Client: The target is the PqqD family peptide modification chaperone from Mesorhizobium sp. INR15: MAQSDNQAIYLVRADAVSCELAGGLALLDLRSNIYYSLNGVGAFVWELMQQPRSVSFLRQEILKKYAVQQDRCDADLAALLSKLSDAGLVVCSHAENH

The starting minibinder is: NKKSKKEEKREEKEREKKIKAVLKIDRKGGESEKGRKEIMELFKNMSREDLKVLIKRTYEDFPELFKSGRFKSLNPEDEEKNQ

Folding the sequences together gives this model.
């Protein structure tokens, strides 16, 4: 299953609203009234997930824009997506066939 | 279709009123059960554009709240400092 996670689809929840600020993004979870900050690669990834995006898509976009190794990108992306999921800011789905 | 200039101005004025109402509650205790319920009702009447302006105003007007449990960093380097 490491390849099955590449087919996972992430989307920002409708009740998570973002605003661009100098240096990154500020986020608001409308359900909790908790604010979050996110910058750098994380802010870039957040903006991509305004539409449903696979992990593979997110990886490819990061590698296009940033000078990072794929193994580092994969680790950092997985950690980011885990944090966003734990905070309840994104939803995840993927095919069952794995 | 574009909105008239008169309609745009009225919407902006209503937006500012909503934002000020949220900020007043947030500054006085938006984390309390009563404050949060009041803010949630206000959120229901705010568009996404209204909410984006609110976020910007909250961040700009309350920079010290960044250090509270109501403002959390998702950045790795800030997690070290904020824990």
């Amino acid at each position: 299953m490491a390849q099955s996670d590449n087919q996972a689809i992430y989307l920002v929840r409708a009740d998570a609203v973002s605003c661009e600020l100098a240096g990154g993004l500020a986020l608001l979870d409308l359900r909790s009234n908790i604010y979050y900050s996110l910058n750098g690669v994380g802010a870039f990834v957040w903006e991509l997930m305004q539409q449903p995006r696979s992990v593979s898509f997110l990886r490819q976009e990061i590698l296009k824009k940033y000078a990072v190794q794929q193994d580092r990108c994969d680790a950092d992306l997985a950690a980011l997506l885990s944090k966003l999921s734990d905070a309840g800011l994104v939803v995840c789905s993927h095919a069952e066939n794995h | 279709n574009k909105k008239s200039k008169k309609e745009e101005k009225r919407e902006e004025k209503e937006r500012e009123k909503k934002i000020k109402a949220v900020l007043k509650i947030d500054r006085k205790g938006g984390e309390s059960e009563k404050g949060r319920k009041e803010i949630m009702e206000l959120f229901k009447n705010m568009s996404r554009e209204d909410l984006k302006v609110l976020i910007k105003r909250t961040y700009e007007d309350f920079p010290e709240l960044f250090k509270s449990g109501r403002f959390k960093s998702l950045n790795p380097e800030d997690e070290e400092k904020n824990q």

Consultant: Every structure and outcome here comes from computational prediction, not from experiment.

Client: Will F43->Q with F62->I let the binder engage the target more strongly?

Consultant: No, about as strongly, by prediction. Binder F43 rests against target L28 and L30; glutamine keeps L30 and hydrogen-bonds to target N33, perhaps a fair trade. Neither side chain at binder position 62 makes a lasting contact. The starting design remains the incumbent.

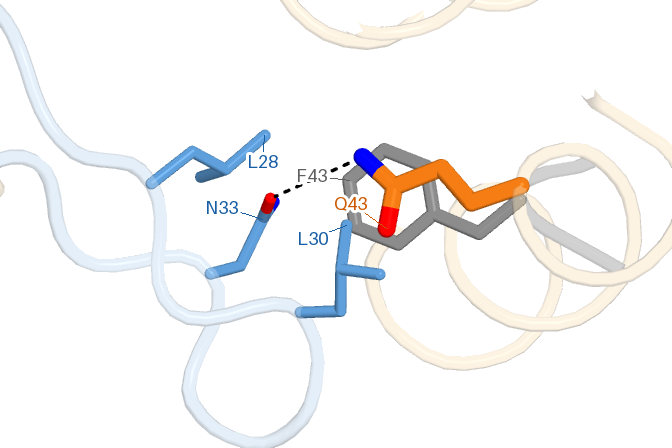
F43->Q beside target L28, L30 and N33, with the old side chain gray, the new one orange and target residues blue. The close-ups each come from a single predicted structure, whose polar contacts are dashed; a bond that most other predictions lack is treated as absent in the text.

Client: Is the I39->Y, E79->R mutant predicted to bind more poorly than the incumbent?

Consultant: Yes, more poorly. Tyrosine adds a hydrogen bond to target N33, but binder M40 loses target R31, and arginine forfeits E79's salt bridge to target K83. Either mutation could be responsible.

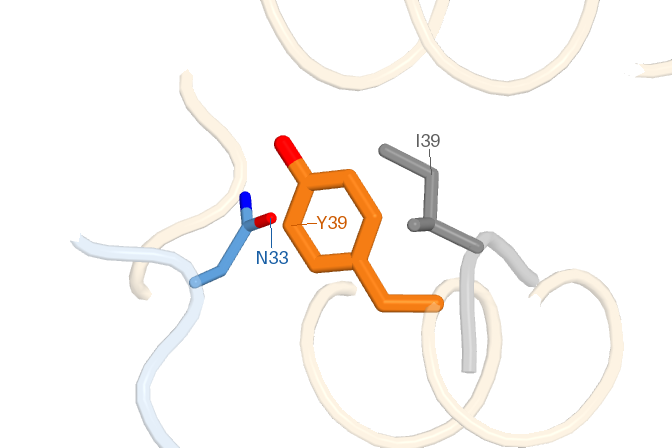
I39->Y beside target N33.

Client: Is R48->H with F71->L likely to gain or lose affinity?

Consultant: Likely neither; predicted affinity holds. Histidine trades arginine's hydrogen bonds to the backbone of target A14 and A16 for contact with target V17. Leucine keeps target Y35 and adds Y36, so binder position 71 apparently needs no ring.

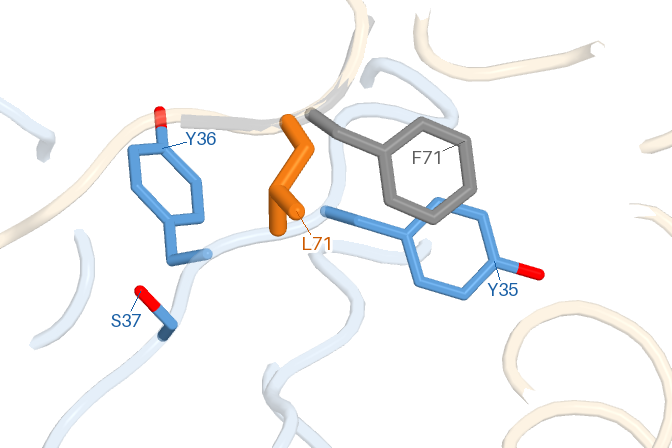
F71->L beside target Y35, Y36 and S37.

Client: Does K56->I with K72->L improve, impair or maintain predicted binding?

Consultant: It likely maintains it, although the binder shifts. Isoleucine adds target C19 to L21. Leucine loses target I34 but preserves the backbone hydrogen bonds to target Y35 and S37, a strand pairing that may matter more than the side chain.

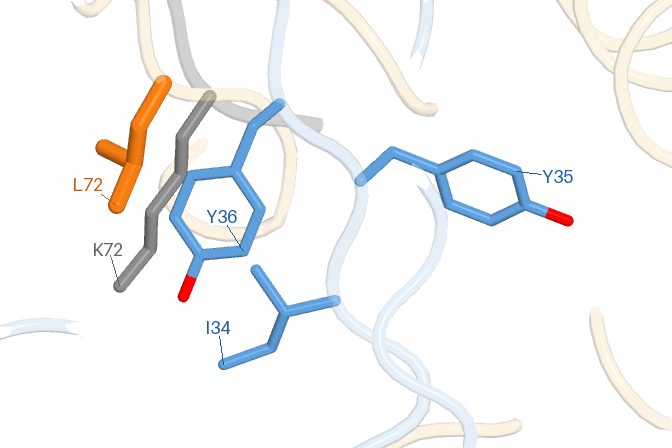
K72->L beside target I34, Y35 and Y36.

Client: Will N45->K with G69->P make the binder hold more strongly?

Consultant: Yes, more strongly in the prediction, and this mutant becomes the incumbent. Neither position has a steady target contact, before or after, though binder F43 gains target N33 and binder Y59 gains target Y35. Proline might stiffen the loop preceding the binder's strand, but the contacts don't establish a cause.

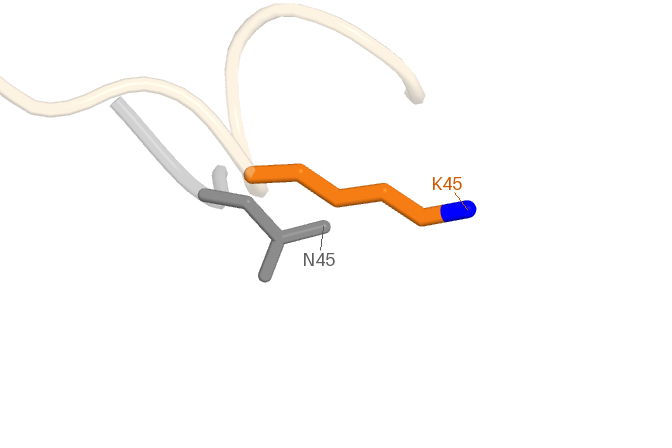
N45->K, with no target residue near enough to draw.

Client: Is the F43->E, K56->I mutant a poorer binder than the incumbent?

Consultant: No, it is predicted to be equivalent. Glutamate keeps only target L30, giving up L28 and N33, while isoleucine again adds target C19. New contacts elsewhere, including binder L65 with target Y35, may compensate.

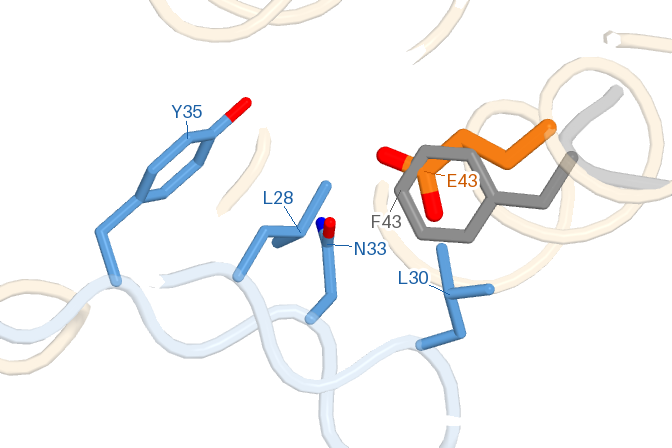
F43->E beside target L28, L30, N33 and Y35.

Client: Should F43->Q with F71->Y gain or lose affinity?

Consultant: Probably neither, by prediction. Glutamine again exchanges target L28 for a hydrogen bond to N33. Tyrosine extends from target Y35 to Y36 and hydrogen-bonds to S37, without evident net benefit.

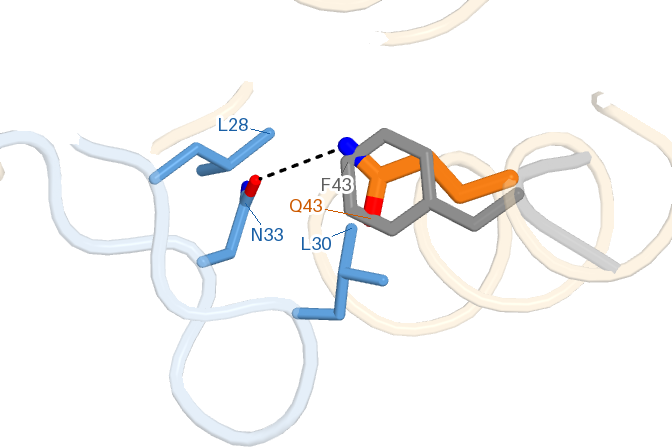
F43->Q beside target L28, L30 and N33.

Client: What is your estimate for L54->W with N75->L?

Consultant: Predicted binding is severely impaired. Binder L54 only grazes target L28 and Y35. Tryptophan hydrogen-bonds to Y35, but binder I55 loses its contact there and binder T58 its hydrogen bond, suggesting crowding. Leucine, lacking a polar side chain, also gives up N75's hydrogen bond to the backbone of target N39.

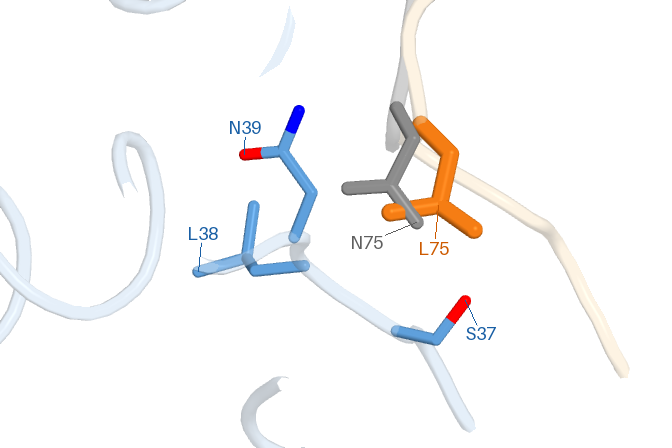
N75->L beside target S37, L38 and N39.

Client: Will D26->N with K72->R strengthen engagement?

Consultant: Yes, the prediction is stronger, making this the incumbent. Both mutations preserve existing contacts: binder position 26 with target N33, and 72 with target I34 through S37. Elsewhere, binder Y59 hydrogen-bonds to the backbone of target Y36, and binder L65 and F71 reach target Y35 and S37 respectively. Those contacts also appear in neutral mutants, so they don't fully explain the gain.

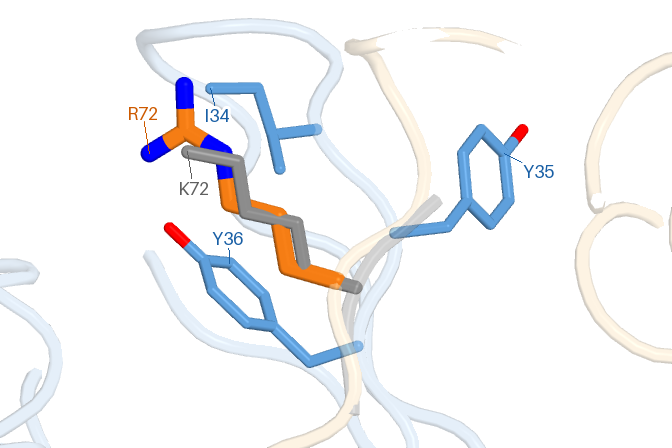
K72->R beside target I34, Y35 and Y36.

Client: Is the N26->D, F43->Q mutant a poorer binder?

Consultant: Yes, poorer as modelled. Aspartate still hydrogen-bonds to target N33, but glutamine retains only target L30, and binder T58 loses its hydrogen bond to target Y35. Since F43->Q was tolerated in earlier pairs, the neutral amide at 26 may be what is missed.

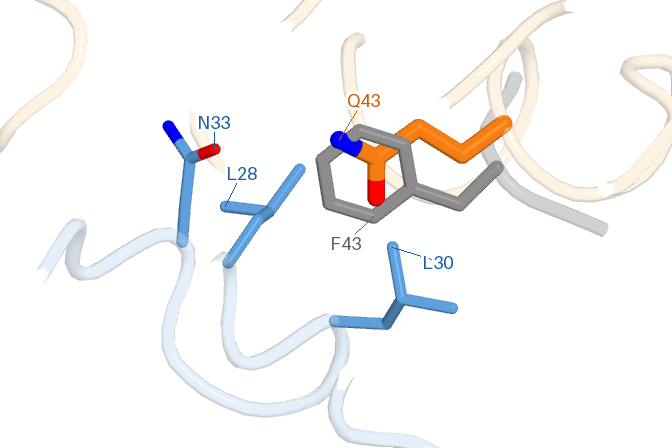
F43->Q beside target L28, L30 and N33.

Client: Is L54->F with F71->Y likely to gain or lose affinity?

Consultant: It is predicted to lose affinity. Phenylalanine presses against target L28 and Y35, and tyrosine hydrogen-bonds to target S37, yet binder T58's hydrogen bond to Y35 disappears. As F71->Y was tolerated before, I suspect the bulk at 54.

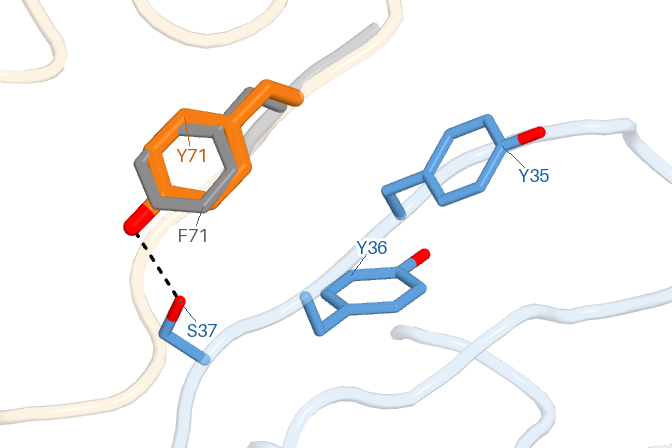
F71->Y beside target Y35, Y36 and S37.

Client: Does N26->S with L74->Y improve, impair or maintain binding?

Consultant: It greatly impairs predicted binding. The shorter serine loses target N33. Binder L74 lies against target Y36, its backbone bonding to target S37 and K83; tyrosine abandons these for target R72 as the binder shifts position. Both losses plausibly contribute.

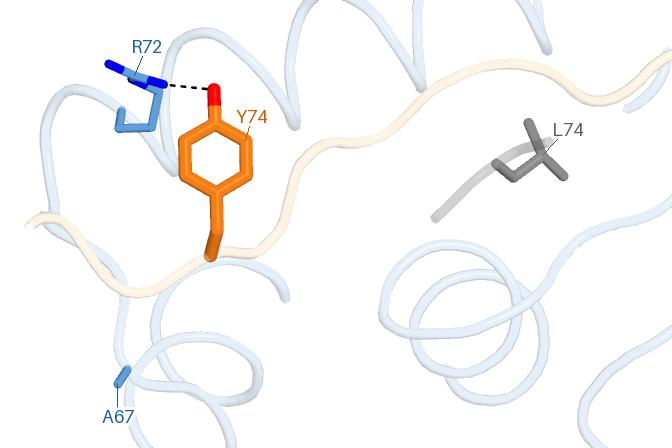
L74->Y near target A67 and R72, with the old binder laid onto the new pose.

Client: Will Y59->P with E79->D give a stronger hold?

Consultant: No, a weaker one is predicted. Proline keeps target L21 but loses A26, Y35 and the hydrogen bond to Y36's backbone, and may distort the binder's helix. Aspartate turns a marginal contact with target K83 into a salt bridge, apparently too little compensation.

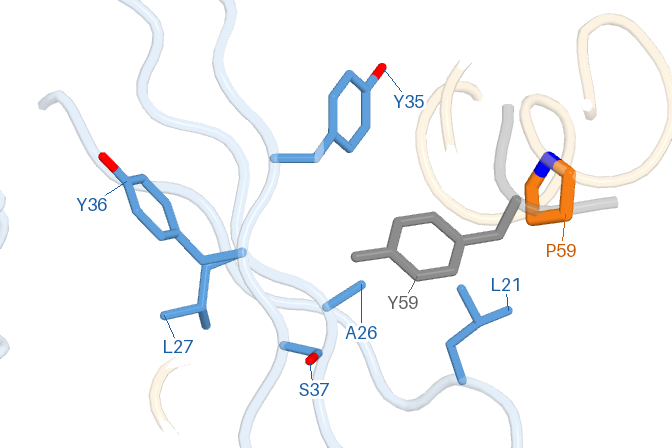
Y59->P beside target L21, A26, Y35 and Y36.

Client: Is the R48->E, L54->I mutant poorer than the incumbent?

Consultant: Yes, it is predicted to be poorer. Glutamate cannot donate arginine's hydrogen bond to the backbone of target A14 and merely brushes V17. Isoleucine only skims target Y35. Histidine was tolerated without that bond, so losing the V17 contact or changing position 54 may matter more.

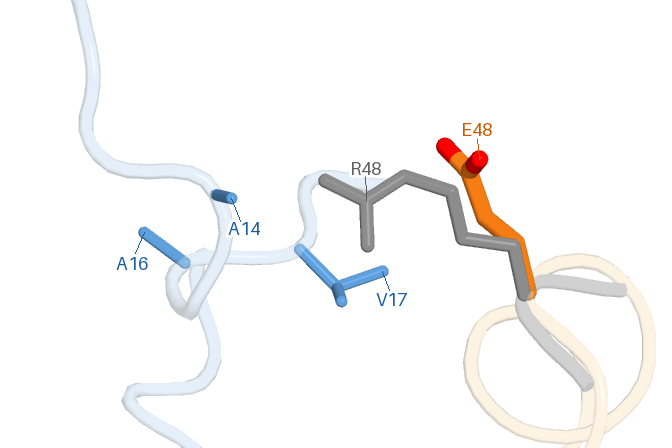
R48->E beside target A14, A16 and V17.

Client: Should F43->Y with R72->K gain or lose affinity?

Consultant: Likely neither; predicted affinity holds. Tyrosine keeps phenylalanine's contacts and adds a hydrogen bond to target N33, while lysine reproduces arginine's contacts along the target strand. This hints that D26->N drove the earlier gain, though no mutant isolates it.

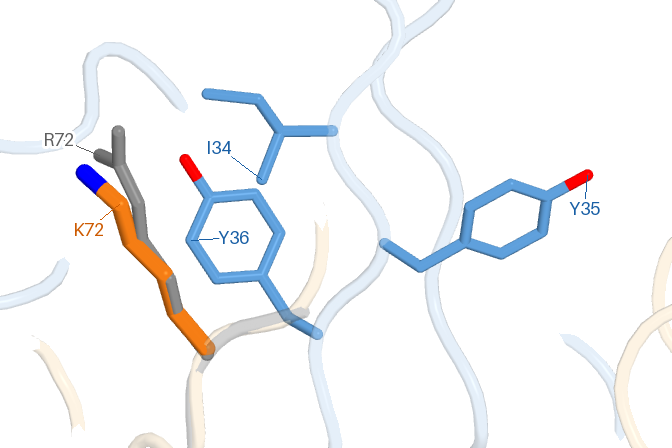
R72->K beside target I34, Y35 and Y36.

Client: What do you expect from R48->A with R72->E?

Consultant: Likely impaired binding. Alanine loses target A14 and V17. Glutamate loses the pairing with target Y35 and S37, barely reaching target D76 as the binder moves. Uncharged leucine preserved that pairing, so negative charge may be unwelcome, though alanine could share the blame.

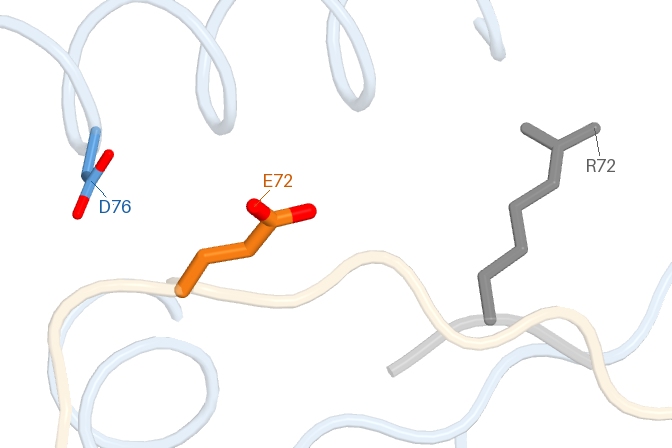
R72->E near target D76, with the old binder laid onto the new pose.

Client: Will F43->Y with L74->G let the binder engage more strongly?

Consultant: No, less strongly, by prediction. Tyrosine behaves as it did when tolerated, whereas glycine loses all of L74's target contacts and the binder shifts. That points to L74 as an anchor for the binder's strand.

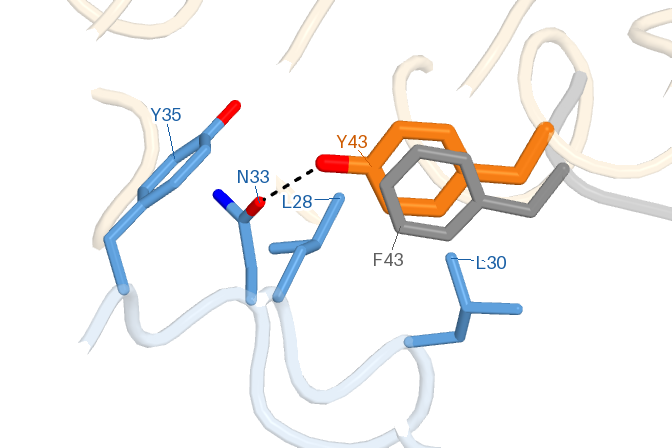
F43->Y beside target L28, L30, N33 and Y35.

Client: Which design is best overall, and what does this target want?

Consultant: The best carries D26->N, N45->K, G69->P and K72->R, with a confidently modelled interface and better predicted binding than the start: NKKSKKEEKREEKEREKKIKAVLKINRKGGESEKGRKEIMELFKKMSREDLKVLIKRTYEDFPELFKSPRFRSLNPEDEEKNQ

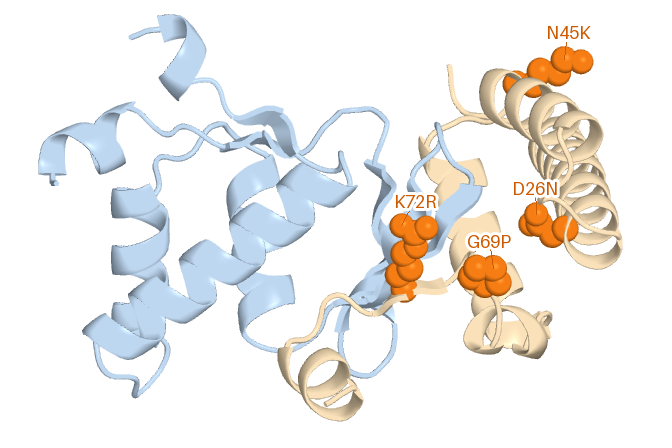
The final complex, with the target pale blue, the binder pale orange and side chains differing from the start as orange spheres.

Consultant: The predictions favor backbone pairing of binder residues 70 to 74 with target Y35 and S37, with arginine or lysine at 72, leucine at 74 and asparagine at 75. They favor a largely nonpolar helix face, with binder L51, I55 and Y59 covering target V17, C19, L21, A26 and L28, and binder T58 hydrogen-bonding to target Y35. Binder position 26 seems best as asparagine facing target N33, and 48 as a side chain that reaches target V17. Keep binder K45 and P69 together; positions 43, 56 and 71 are more forgiving.

Because mutations come in pairs, the warnings are inferences: avoid replacing binder L54 or L74, shortening 48, or placing proline at 59 or glutamate at 72. Extra hydrogen bonds alone do not reliably improve predicted binding.